# Fitting a minibinder to a YdhR family protein

How does a small protein grip a surface that is greasy in some places and charged in others? The site on this target, a YdhR family protein from Cyanophyceae, mixes phenylalanine, methionine and other nonpolar side chains with acidic and polar ones. Covering nonpolar groups releases water, while covering charges is costly unless they find new partners.

Target sequence: MIAVLVQFKLPASMTREHVKELFADIAFMFFDIPGLIRKYFLLAEDTDTVGGVYLWRSRQDAERYYTENFRLSIREQFGSEPFIIYFESPVVVDNMTGEAIAIS

The starting binder, a 77-residue design with three helices: KKKKKKKMKLRLDLMLYRLKKKDKEELKILYKFIQAFFNNFMYYYNNNDDDDDDDDDKEEKAYLFIRALFFLKEKLN

In silico complex, binder last:
């Protein structure tokens, strides 16, 4: 599996409460994305840094998602360049199901 | 099929419930987000599926996006 960290900046005009509401409002957009196992919406404690951690089934799925179109969308909507970093995720422990998901 | 349709209805109802509670300024912000991510979703989905996949599968996966954008266009007119 592949974990991807995406980080970018929100405009100074947005409060933390507005960001939390926005994340809840847009969560539906991430249903049924092929290859996406789960996503965490992230909000830094004391800064305007936001983003997500995505868990993908394969590197190919992740690479097809984080294209120039994705980067352009973040720049157009938020005015900042996203920082994107890939992590190999060989094991995932899920205490909600009580399972450990090993690598494909 | 019936389980999948029930799940989709629950997702739709929750999404619309949230959108209906927003004021016009919030809806303008959401419209920009949803439109941009819809474009990215369609690009990603088209590159992830074979060209031989039928349109019904594509419409089903884009359903929530389409319904959200339709609601927003009517409210922001």
């Amino acid at each position: 599996m592949i974990a991807v960290l995406v980080q970018f900046k929100l405009p100074a005009s947005m409060t933390r409460e507005h960001v939390k509401e926005l994340f809840a409002d847009i969560a539906f957009m991430f249903f049924d994305i092929p290859g996406l196992i789960r996503k965490y919406f992230l909000l830094a404690e004391d800064t305007d840094t936001v983003g997500g951690v995505y868990l993908w089934r394969s590197r190919q799925d992740a690479e097809r998602y984080y294209t120039e179109n994705f980067r352009l969308s973040i720049r157009e909507q938020f005015g900042s360049e996203p920082f994107i970093i890939y992590f190999e995720s060989p094991v995932v422990v899920d205490n909600m199901t009580g399972e450990a998901i090993a690598i494909s | 099929k019936k389980k999948k349709k029930k799940k989709m209805k629950l997702r739709l109802d929750l999404m619309l419930y949230r959108l209906k509670k927003k004021d016009k300024e919030e809806l303008k912000i959401l419209y920009k987000f949803i439109q941009a991510f819809f474009n990215n979703f369609m690009y990603y989905y088209n590159n992830n599926d074979d060209d031989d996949d039928d349109d019904d599968d594509k419409e089903e996966k884009a359903y929530l996006f389409i319904r959200a954008l339709f609601f927003l266009k009517e409210k922001l007119n």

All structures here are computed, as is every verdict on whether binding rises, falls or holds. Each candidate adds mutations to the parent, the best design so far, and is compared with it. Mutations always refer to the binder.

## F37G and K61Q

What happens when F37G in helix 2 is combined with K61Q in helix 3? The candidate is a better predicted binder and becomes the parent.

Binder Lys61 has no steady contact, whereas Gln61 lies against target Phe31 and hydrogen-bonds to the backbone of target Phe28, Met29 and Phe31. An amide suits exposed backbone, which may explain the gain. Gly37 gives up the old ring's contact with target Phe30 and only grazes target Met29. Neither mutation can be credited alone.

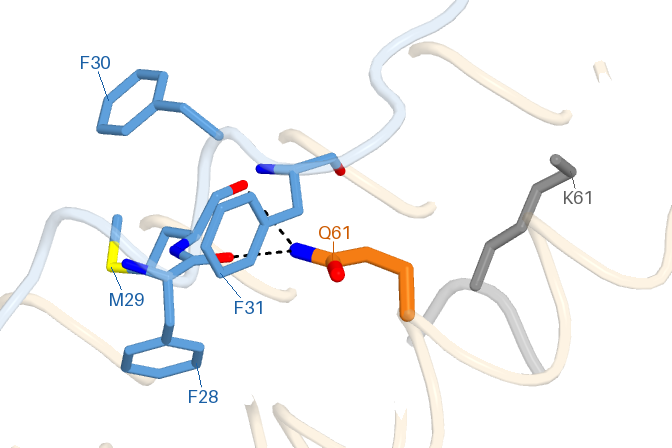
K61Q beside target Phe28, Met29, Phe30 and Phe31, with the old side chain gray, the new one orange and the target's residues blue. Here and below, any dashes link polar atoms that lie close in one sampled model; a bond that most other predictions lack is treated as absent in the text.

## R18Y and L64I

How does the new parent take R18Y in helix 1 and L64I in helix 3? The result is a far poorer predicted binder.

Binder Arg18 forms salt bridges with target Glu21 and Asp25. Tyrosine keeps only the contact with target Ala24, and binder Glu26 now sits near the like charge of target Glu21. Since binder Ile64 still meets target Phe28, the lost charge pairing is the likelier cause.

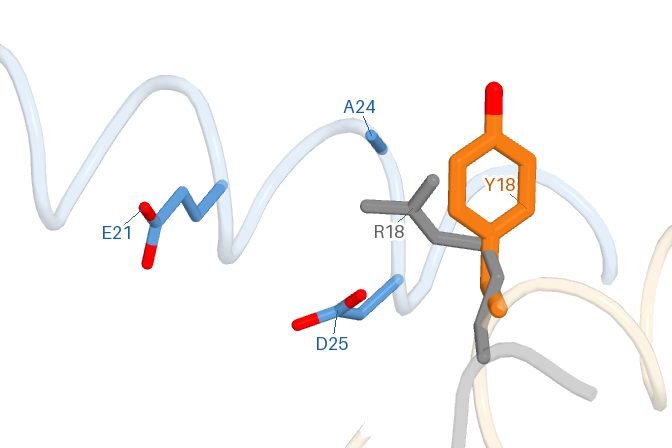
R18Y with target Glu21, Ala24 and Asp25.

## R11I and Q61M

What if R11I in helix 1 accompanies Q61M? This candidate is a poorer predicted binder.

Binder Ile11 touches target Phe28 and Phe31 but loses arginine's salt bridge to target Asp32. Binder Met61 rests against target Met29, Phe31 and Asp32 without glutamine's backbone hydrogen bonds. Added nonpolar contact apparently fails to repay the polar interactions surrendered.

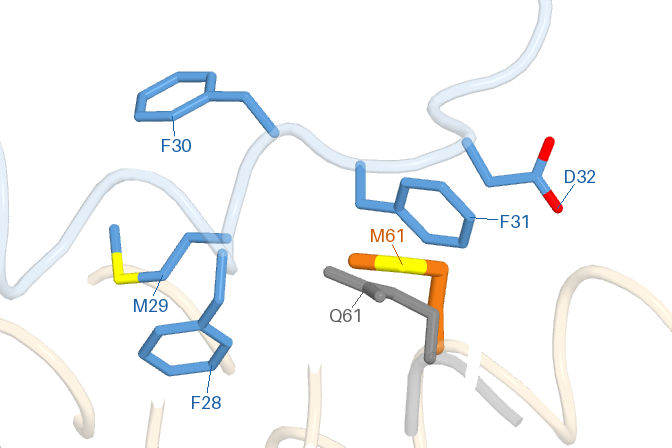
Q61M with target Phe28, Met29, Phe30, Phe31 and Asp32.

## K3E and L64I

How does L64I fare alongside K3E, near the start of helix 1? The candidate is a comparable predicted binder, so the parent stays.

Neither lysine nor glutamate at binder position 3 holds a contact, and Ile64 meets target Phe28 as leucine does. Some of binder Gln61's hydrogen bonds drop out with no evident cost. This tolerance of L64I points to R18Y as the source of the earlier loss.

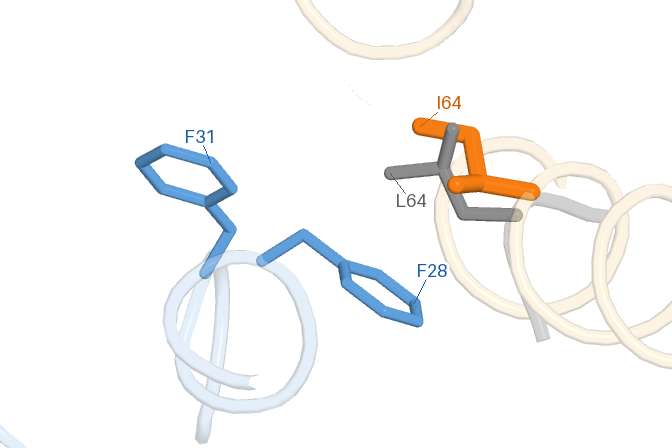
L64I with target Phe28 and Phe31.

## Y43E and F65H

What comes of Y43E in helix 2 with F65H in helix 3? They make a poorer predicted binder.

Binder Glu43 gains hydrogen bonds to target Thr67 and Asn69, where tyrosine has no steady contact in the parent. But binder Phe65 covers target Phe28 and Met29, and the smaller, more polar histidine keeps only Met29. Uncovering the target's ring may outweigh the new bonds.

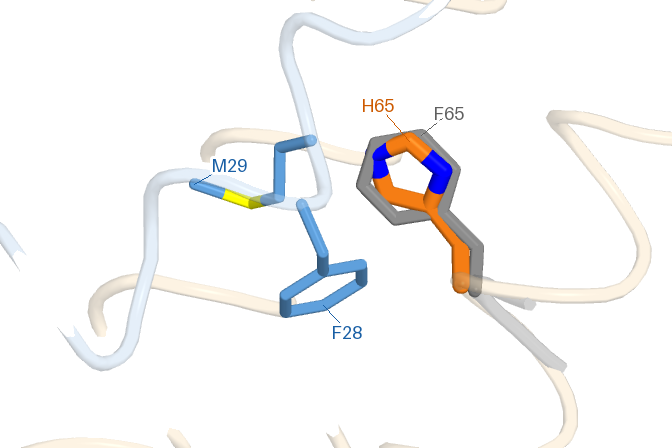
F65H with target Phe28 and Met29.

## R18L and K22H

What do R18L and, in the following loop, K22H do together? They yield a far poorer predicted binder.

In the parent, binder Arg18 and Lys22 both pair with target Glu21 and Asp25. Leu18 merely brushes the target, and the mostly uncharged His22 offers a hydrogen bond to Asp25 in place of salt bridges. The acidic patch loses its countercharges, a plausible reason for so large a drop.

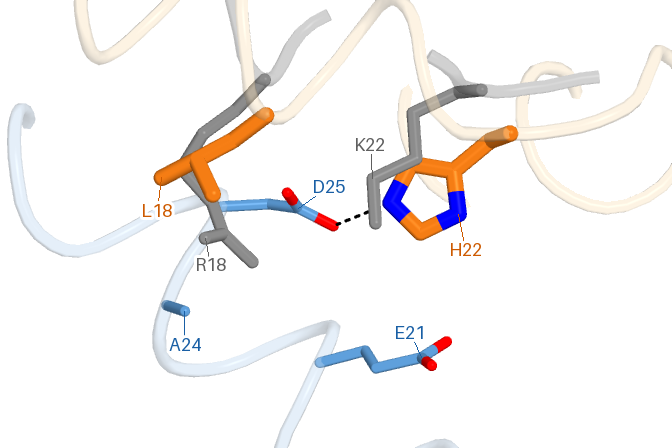
K22H and R18L with target Glu21, Ala24 and Asp25.

## N48F and F65K

Where does N48F, in the loop after helix 2, lead when joined by F65K? It leads to a poorer predicted binder.

Binder Phe48 leans on target Arg64 but cannot hydrogen-bond to it as asparagine does. Binder Lys65 retains contact with target Met29 and bonds to its backbone, yet leaves target Phe28, as histidine does. That shared loss suggests the aromatic contact matters, though N48F may contribute.

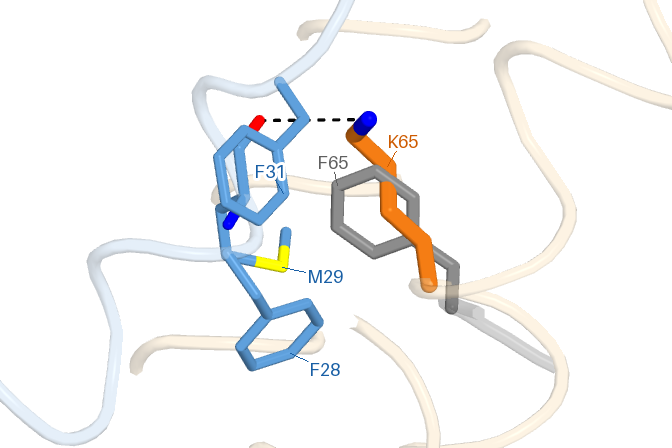
F65K with target Phe28, Met29 and Phe31.

## R11Y, K22N and A68G

What is the effect of R11Y and K22N together with A68G in helix 3? The candidate is a far poorer predicted binder.

It cannot be placed reliably on the target, so only the parent's contacts offer clues. The mutations remove the charges facing target Asp32, Glu21 and Asp25, along with a methyl group touching target Phe28. Glycine also tends to destabilize helices. Any of these could matter.

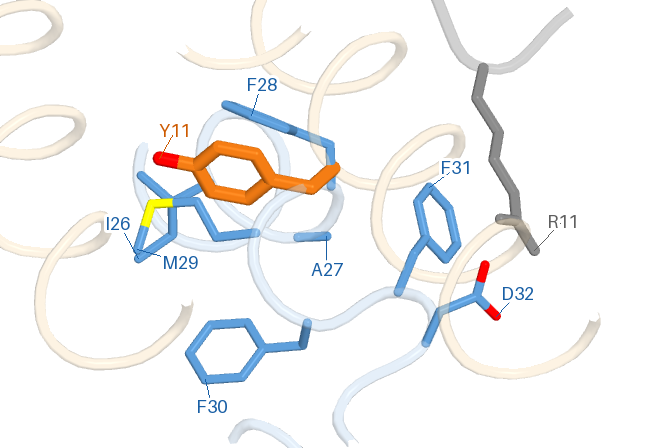
R11Y laid onto the parent's pose, with target residues Ile26 through Asp32.

## I29L, I34V and F65V

How do I29L and I34V in helix 2 combine with F65V? A far poorer predicted binder results.

Binder Ile34 and Phe65 both lie against target Phe28, and Phe65 also covers target Met29. The shorter valines scarcely reach either, while binder Leu29 only skims target Met14. This patch seems to need size as well as nonpolar character.

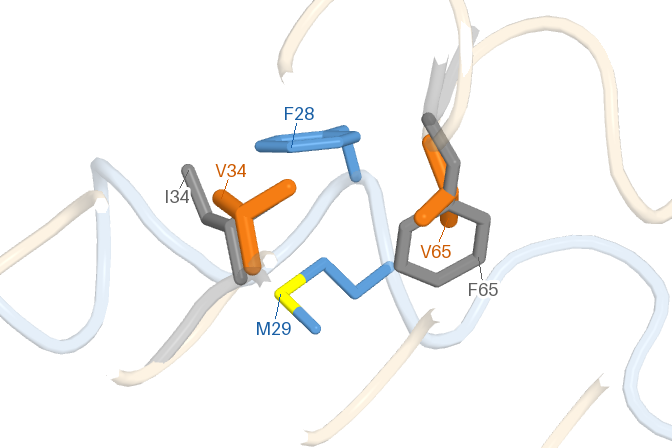
F65V and I34V with target Phe28 and Met29.

## R18Q and F33D

What follows from R18Q with F33D in helix 2? This is a far poorer predicted binder.

The modelled complex is too uncertain to read. In the parent, binder Phe33 sits among target Leu22, Ile26, Gln77 and Phe78, largely nonpolar surroundings that should suit a carboxylate badly. Glutamine also removes the charge of binder Arg18, so the blame cannot be divided.

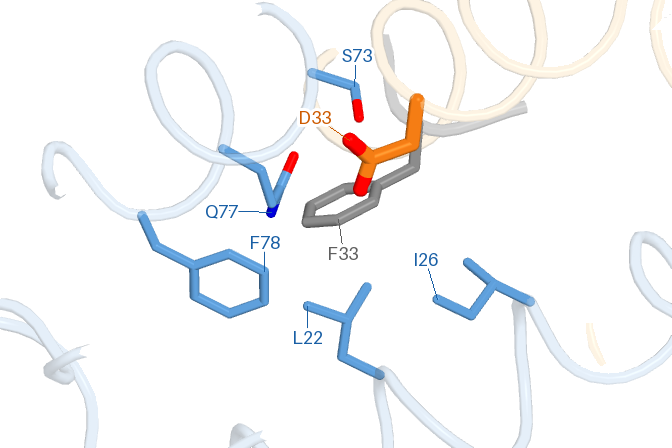
F33D with target Leu22, Ile26, Ser73, Gln77 and Phe78.

## K22R and F33N

And if K22R is paired with F33N? The candidate is about as good a predicted binder as the parent, which is retained.

Binder Arg22 preserves the salt bridges to target Glu21 and Asp25. Binder Asn33 leaves target Leu22, Ile26 and Phe78 but hydrogen-bonds to target Gln77, and binder Lys32 finds the backbone of target Glu76. These bonds may compensate. In this combination, position 33 does not need a ring.

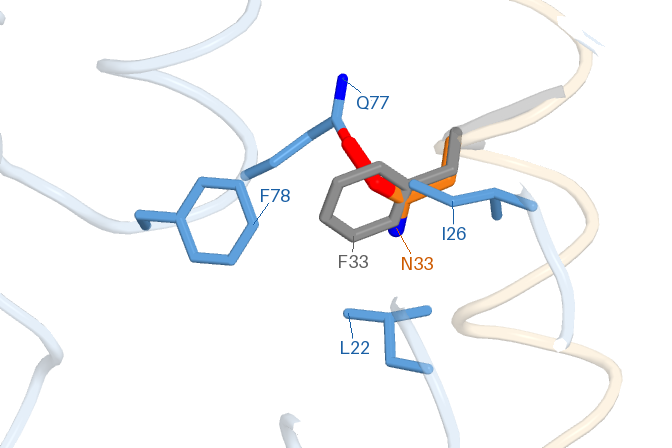
F33N with target Leu22, Ile26, Gln77 and Phe78.

## Y44L and A68R

How does the binder respond to Y44L in helix 2 plus A68R? It becomes a far poorer predicted binder.

No dependable arrangement of the complex emerges. The parent's Tyr44 spans target Ile33, Pro34, Arg64 and Tyr65 and hydrogen-bonds to the Pro34 backbone, a role leucine is unlikely to fill. Alternatively, a long, charged arginine may not fit where binder Ala68 meets target Phe28.

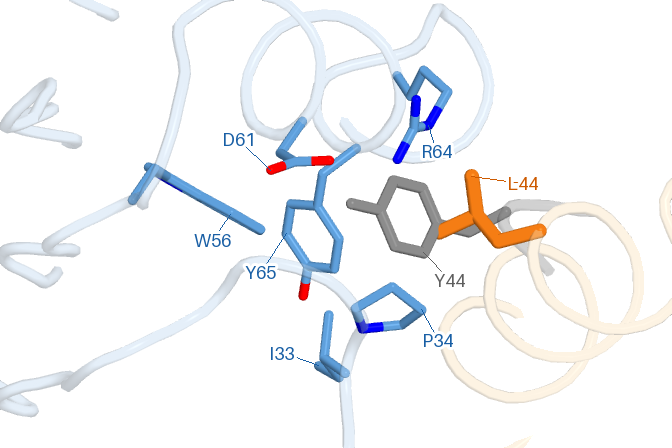
Y44L with target Ile33, Pro34, Trp56, Asp61, Arg64 and Tyr65.

## F33I, Y43N and E74S

What do F33I and Y43N achieve with E74S in helix 3? They give a better predicted binder, which takes over as parent.

Binder Ile33 keeps target Leu22, Ile26 and Gln77 while exchanging Phe78 for Met29, so a branched chain may fit this nonpolar surface well. Binder Asn43 only grazes target Asn69, and position 74 stays out of contact. Binder Tyr44 also gains a hydrogen bond to target Arg64. No single mutation is isolated.

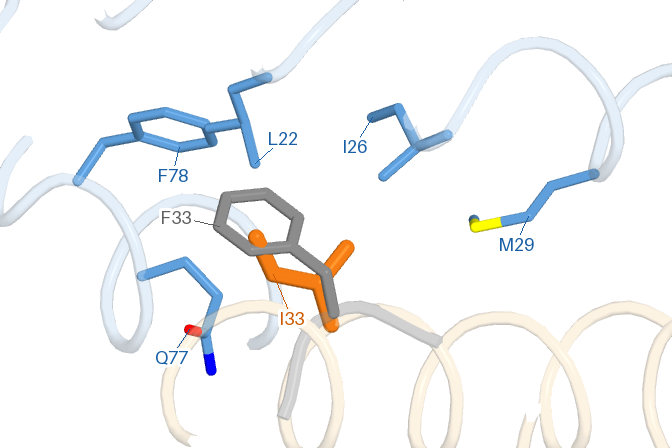
F33I with target Leu22, Ile26, Met29, Gln77 and Phe78.

## R18Y, I29L and N40Q

What does R18Y do on this parent, with I29L and N40Q in helix 2? The candidate is a far poorer predicted binder.

Binder Gln40 reaches target Tyr65 and Phe70 and bonds to the Tyr65 backbone, while Leu29 remains marginal. Binder Tyr18 touches target Ala24 and Asp25 but forms no salt bridge. Every replacement of Arg18 has come with a large loss, which strongly implicates that arginine.

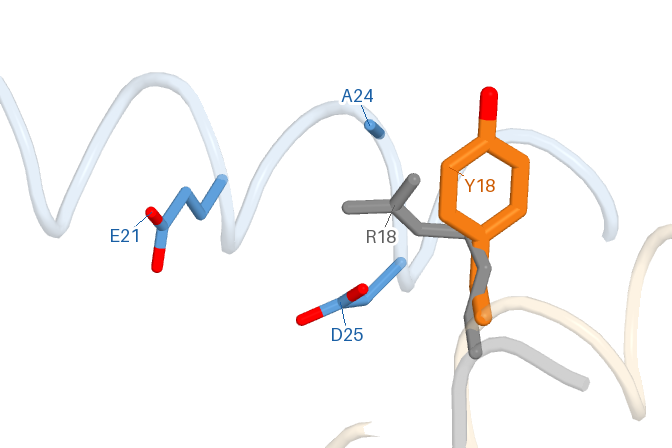
R18Y with target Glu21, Ala24 and Asp25.

## R11I, L30I and F65I

How does a trio of isoleucines, R11I, L30I and F65I, perform? It makes a far poorer predicted binder.

Binder Ile11 loses the salt bridge to target Asp32, although binder Lys4 picks one up. In helix 2, binder Ile30 keeps target Asp25 but loses Leu22, and binder Ile65 hardly reaches target Phe28 and Met29. Several weakened contacts probably add up.

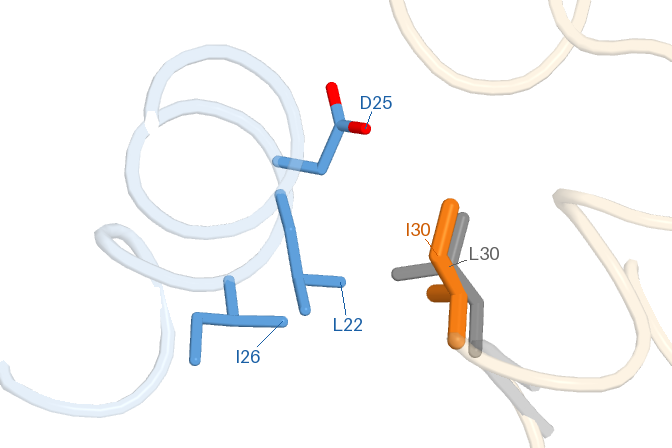
L30I with target Leu22, Asp25 and Ile26.

## R11H and I33T

What happens with R11H and I33T? The outcome is a far poorer predicted binder.

Binder His11 touches target Phe28 and Phe31 but again leaves Asp32 to binder Lys4. Binder Thr33 loses target Met29 and hydrogen-bonds to Gln77. Binder Arg18, though unmutated, loses its salt bridge to target Glu21. Since polar asparagine is tolerated at position 33 in an earlier candidate, a disturbed helix 1 seems the likelier explanation.

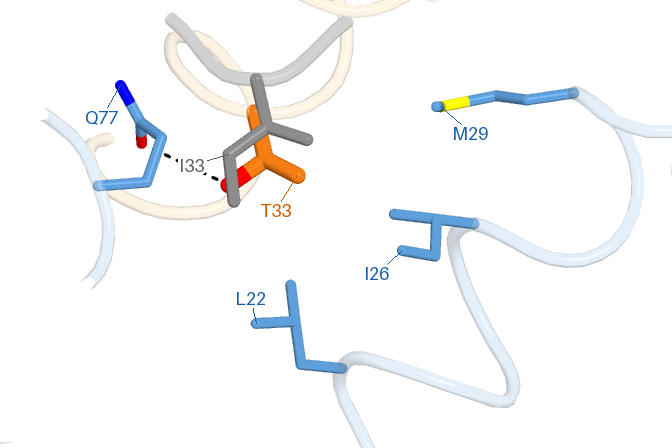
I33T with target Leu22, Ile26, Met29 and Gln77.

## N40F and D50F

What of N40F together with D50F, in the loop after helix 2? The candidate is a better predicted binder and is carried forward as the parent.

Binder Asn40 only skims the target, whereas Phe40 settles against target Tyr65, Asn69, Phe70 and Ser73. Binder Phe50 meets target Pro34 and Arg64, where aspartate has no steady contact. Rings suit aromatic neighbours, proline and arginine's flat end. The added coverage probably outweighs some lost contact with target Met29 and binder Tyr44's lost bond to target Pro34, though each ring's share is unknown.

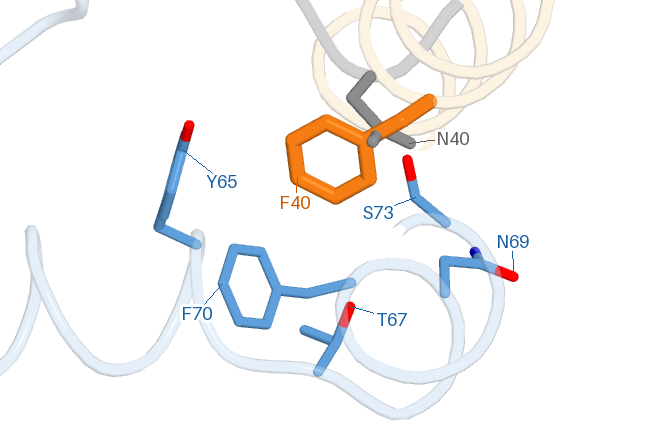
N40F with target Tyr65, Thr67, Asn69, Phe70 and Ser73.

## K22H and N39K

How does K22H behave beside N39K in helix 2? The candidate is a similar predicted binder, leaving the parent in place.

Binder His22 trades its predecessor's salt bridges for a hydrogen bond to target Asp25. Binder Lys39 pairs with target Glu76, where asparagine makes no steady contact. With Arg18 present, the charge at position 22 appears dispensable, unless the new pair offsets its loss.

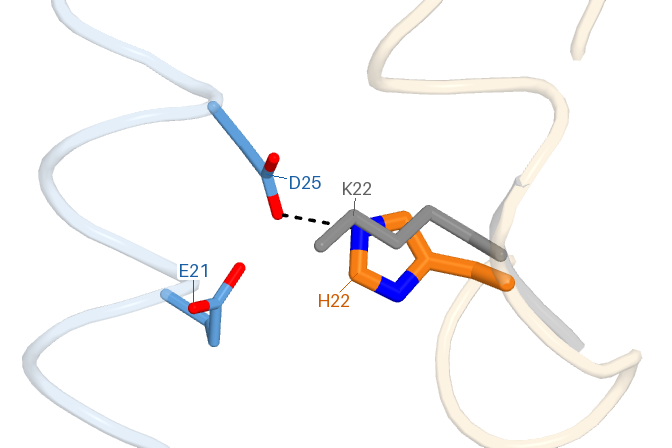
K22H with target Glu21 and Asp25.

## K2E, K7R and N39K

What does N39K bring with K2E and K7R in helix 1? This too is an essentially equivalent predicted binder, and it is not adopted.

Binder position 2 stays clear of the target, while Arg7 gains a salt bridge to target Asp32 and Lys39 again pairs with target Glu76. The new contacts do not explain the flat result, though water may compete for such charges.

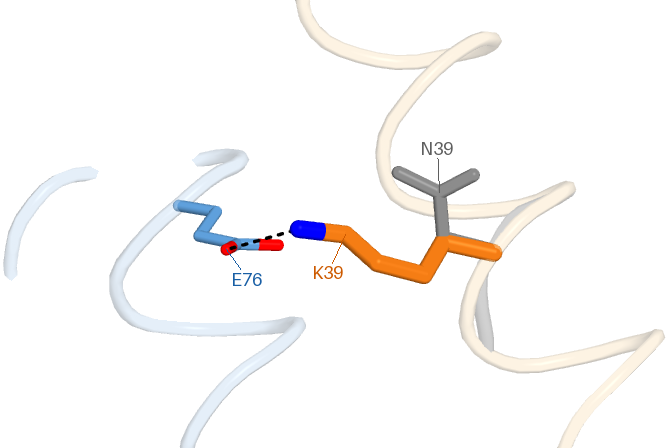
N39K with target Glu76.

## The resulting design

The best design carries F33I, F37G, N40F, Y43N, D50F, K61Q and E74S. It is a far better predicted binder than the start, with a confidently modelled interface.

Its sequence: KKKKKKKMKLRLDLMLYRLKKKDKEELKILYKIIQAGFNFFMNYYNNNDFDDDDDDDKEEQAYLFIRALFFLKSKLN

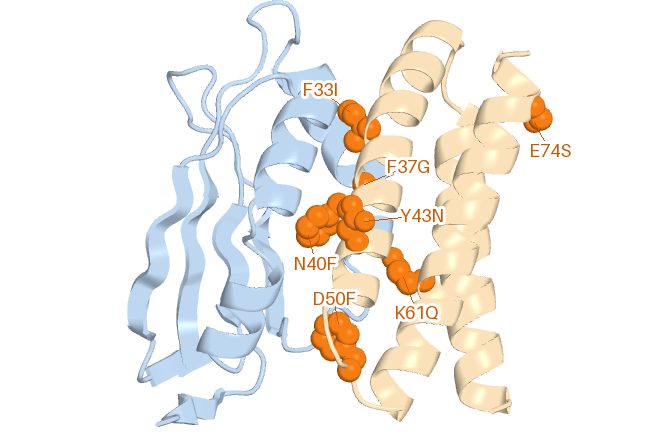
The whole final complex, with the target pale blue, the binder pale orange and side chains that differ from the start as orange spheres.

## What this target wants

The predictions favor positive charge at particular places: binder Arg18 facing target Glu21 and Asp25, and Arg11 facing target Asp32 while resting on Phe31. Binder position 22 is more forgiving, accepting arginine or, in one combination, histidine. Extra salt bridges from positions 7 and 39 bring no clear predicted gain.

They also favor full coverage of target Phe28 and Met29, with Phe65 over both and Ile34 and leucine or isoleucine at 64 against Phe28. Nearby, binder Gln61 supplies an amide for the target's backbone. Binder Leu30 and Ile33 cover target Leu22, although position 33 can tolerate asparagine. Binder rings at 40, 44 and 50 cover the surface around target Pro34, Arg64, Tyr65 and Phe70.

Because the mutations come in groups, repeated patterns are the firmest guide. The predictions argue most consistently against replacing Arg18 or Arg11 with uncharged residues, and against smaller or polar substitutes for Phe65. With less certainty, they disfavor aspartate at 33, leucine at 44 and departures from alanine at 68.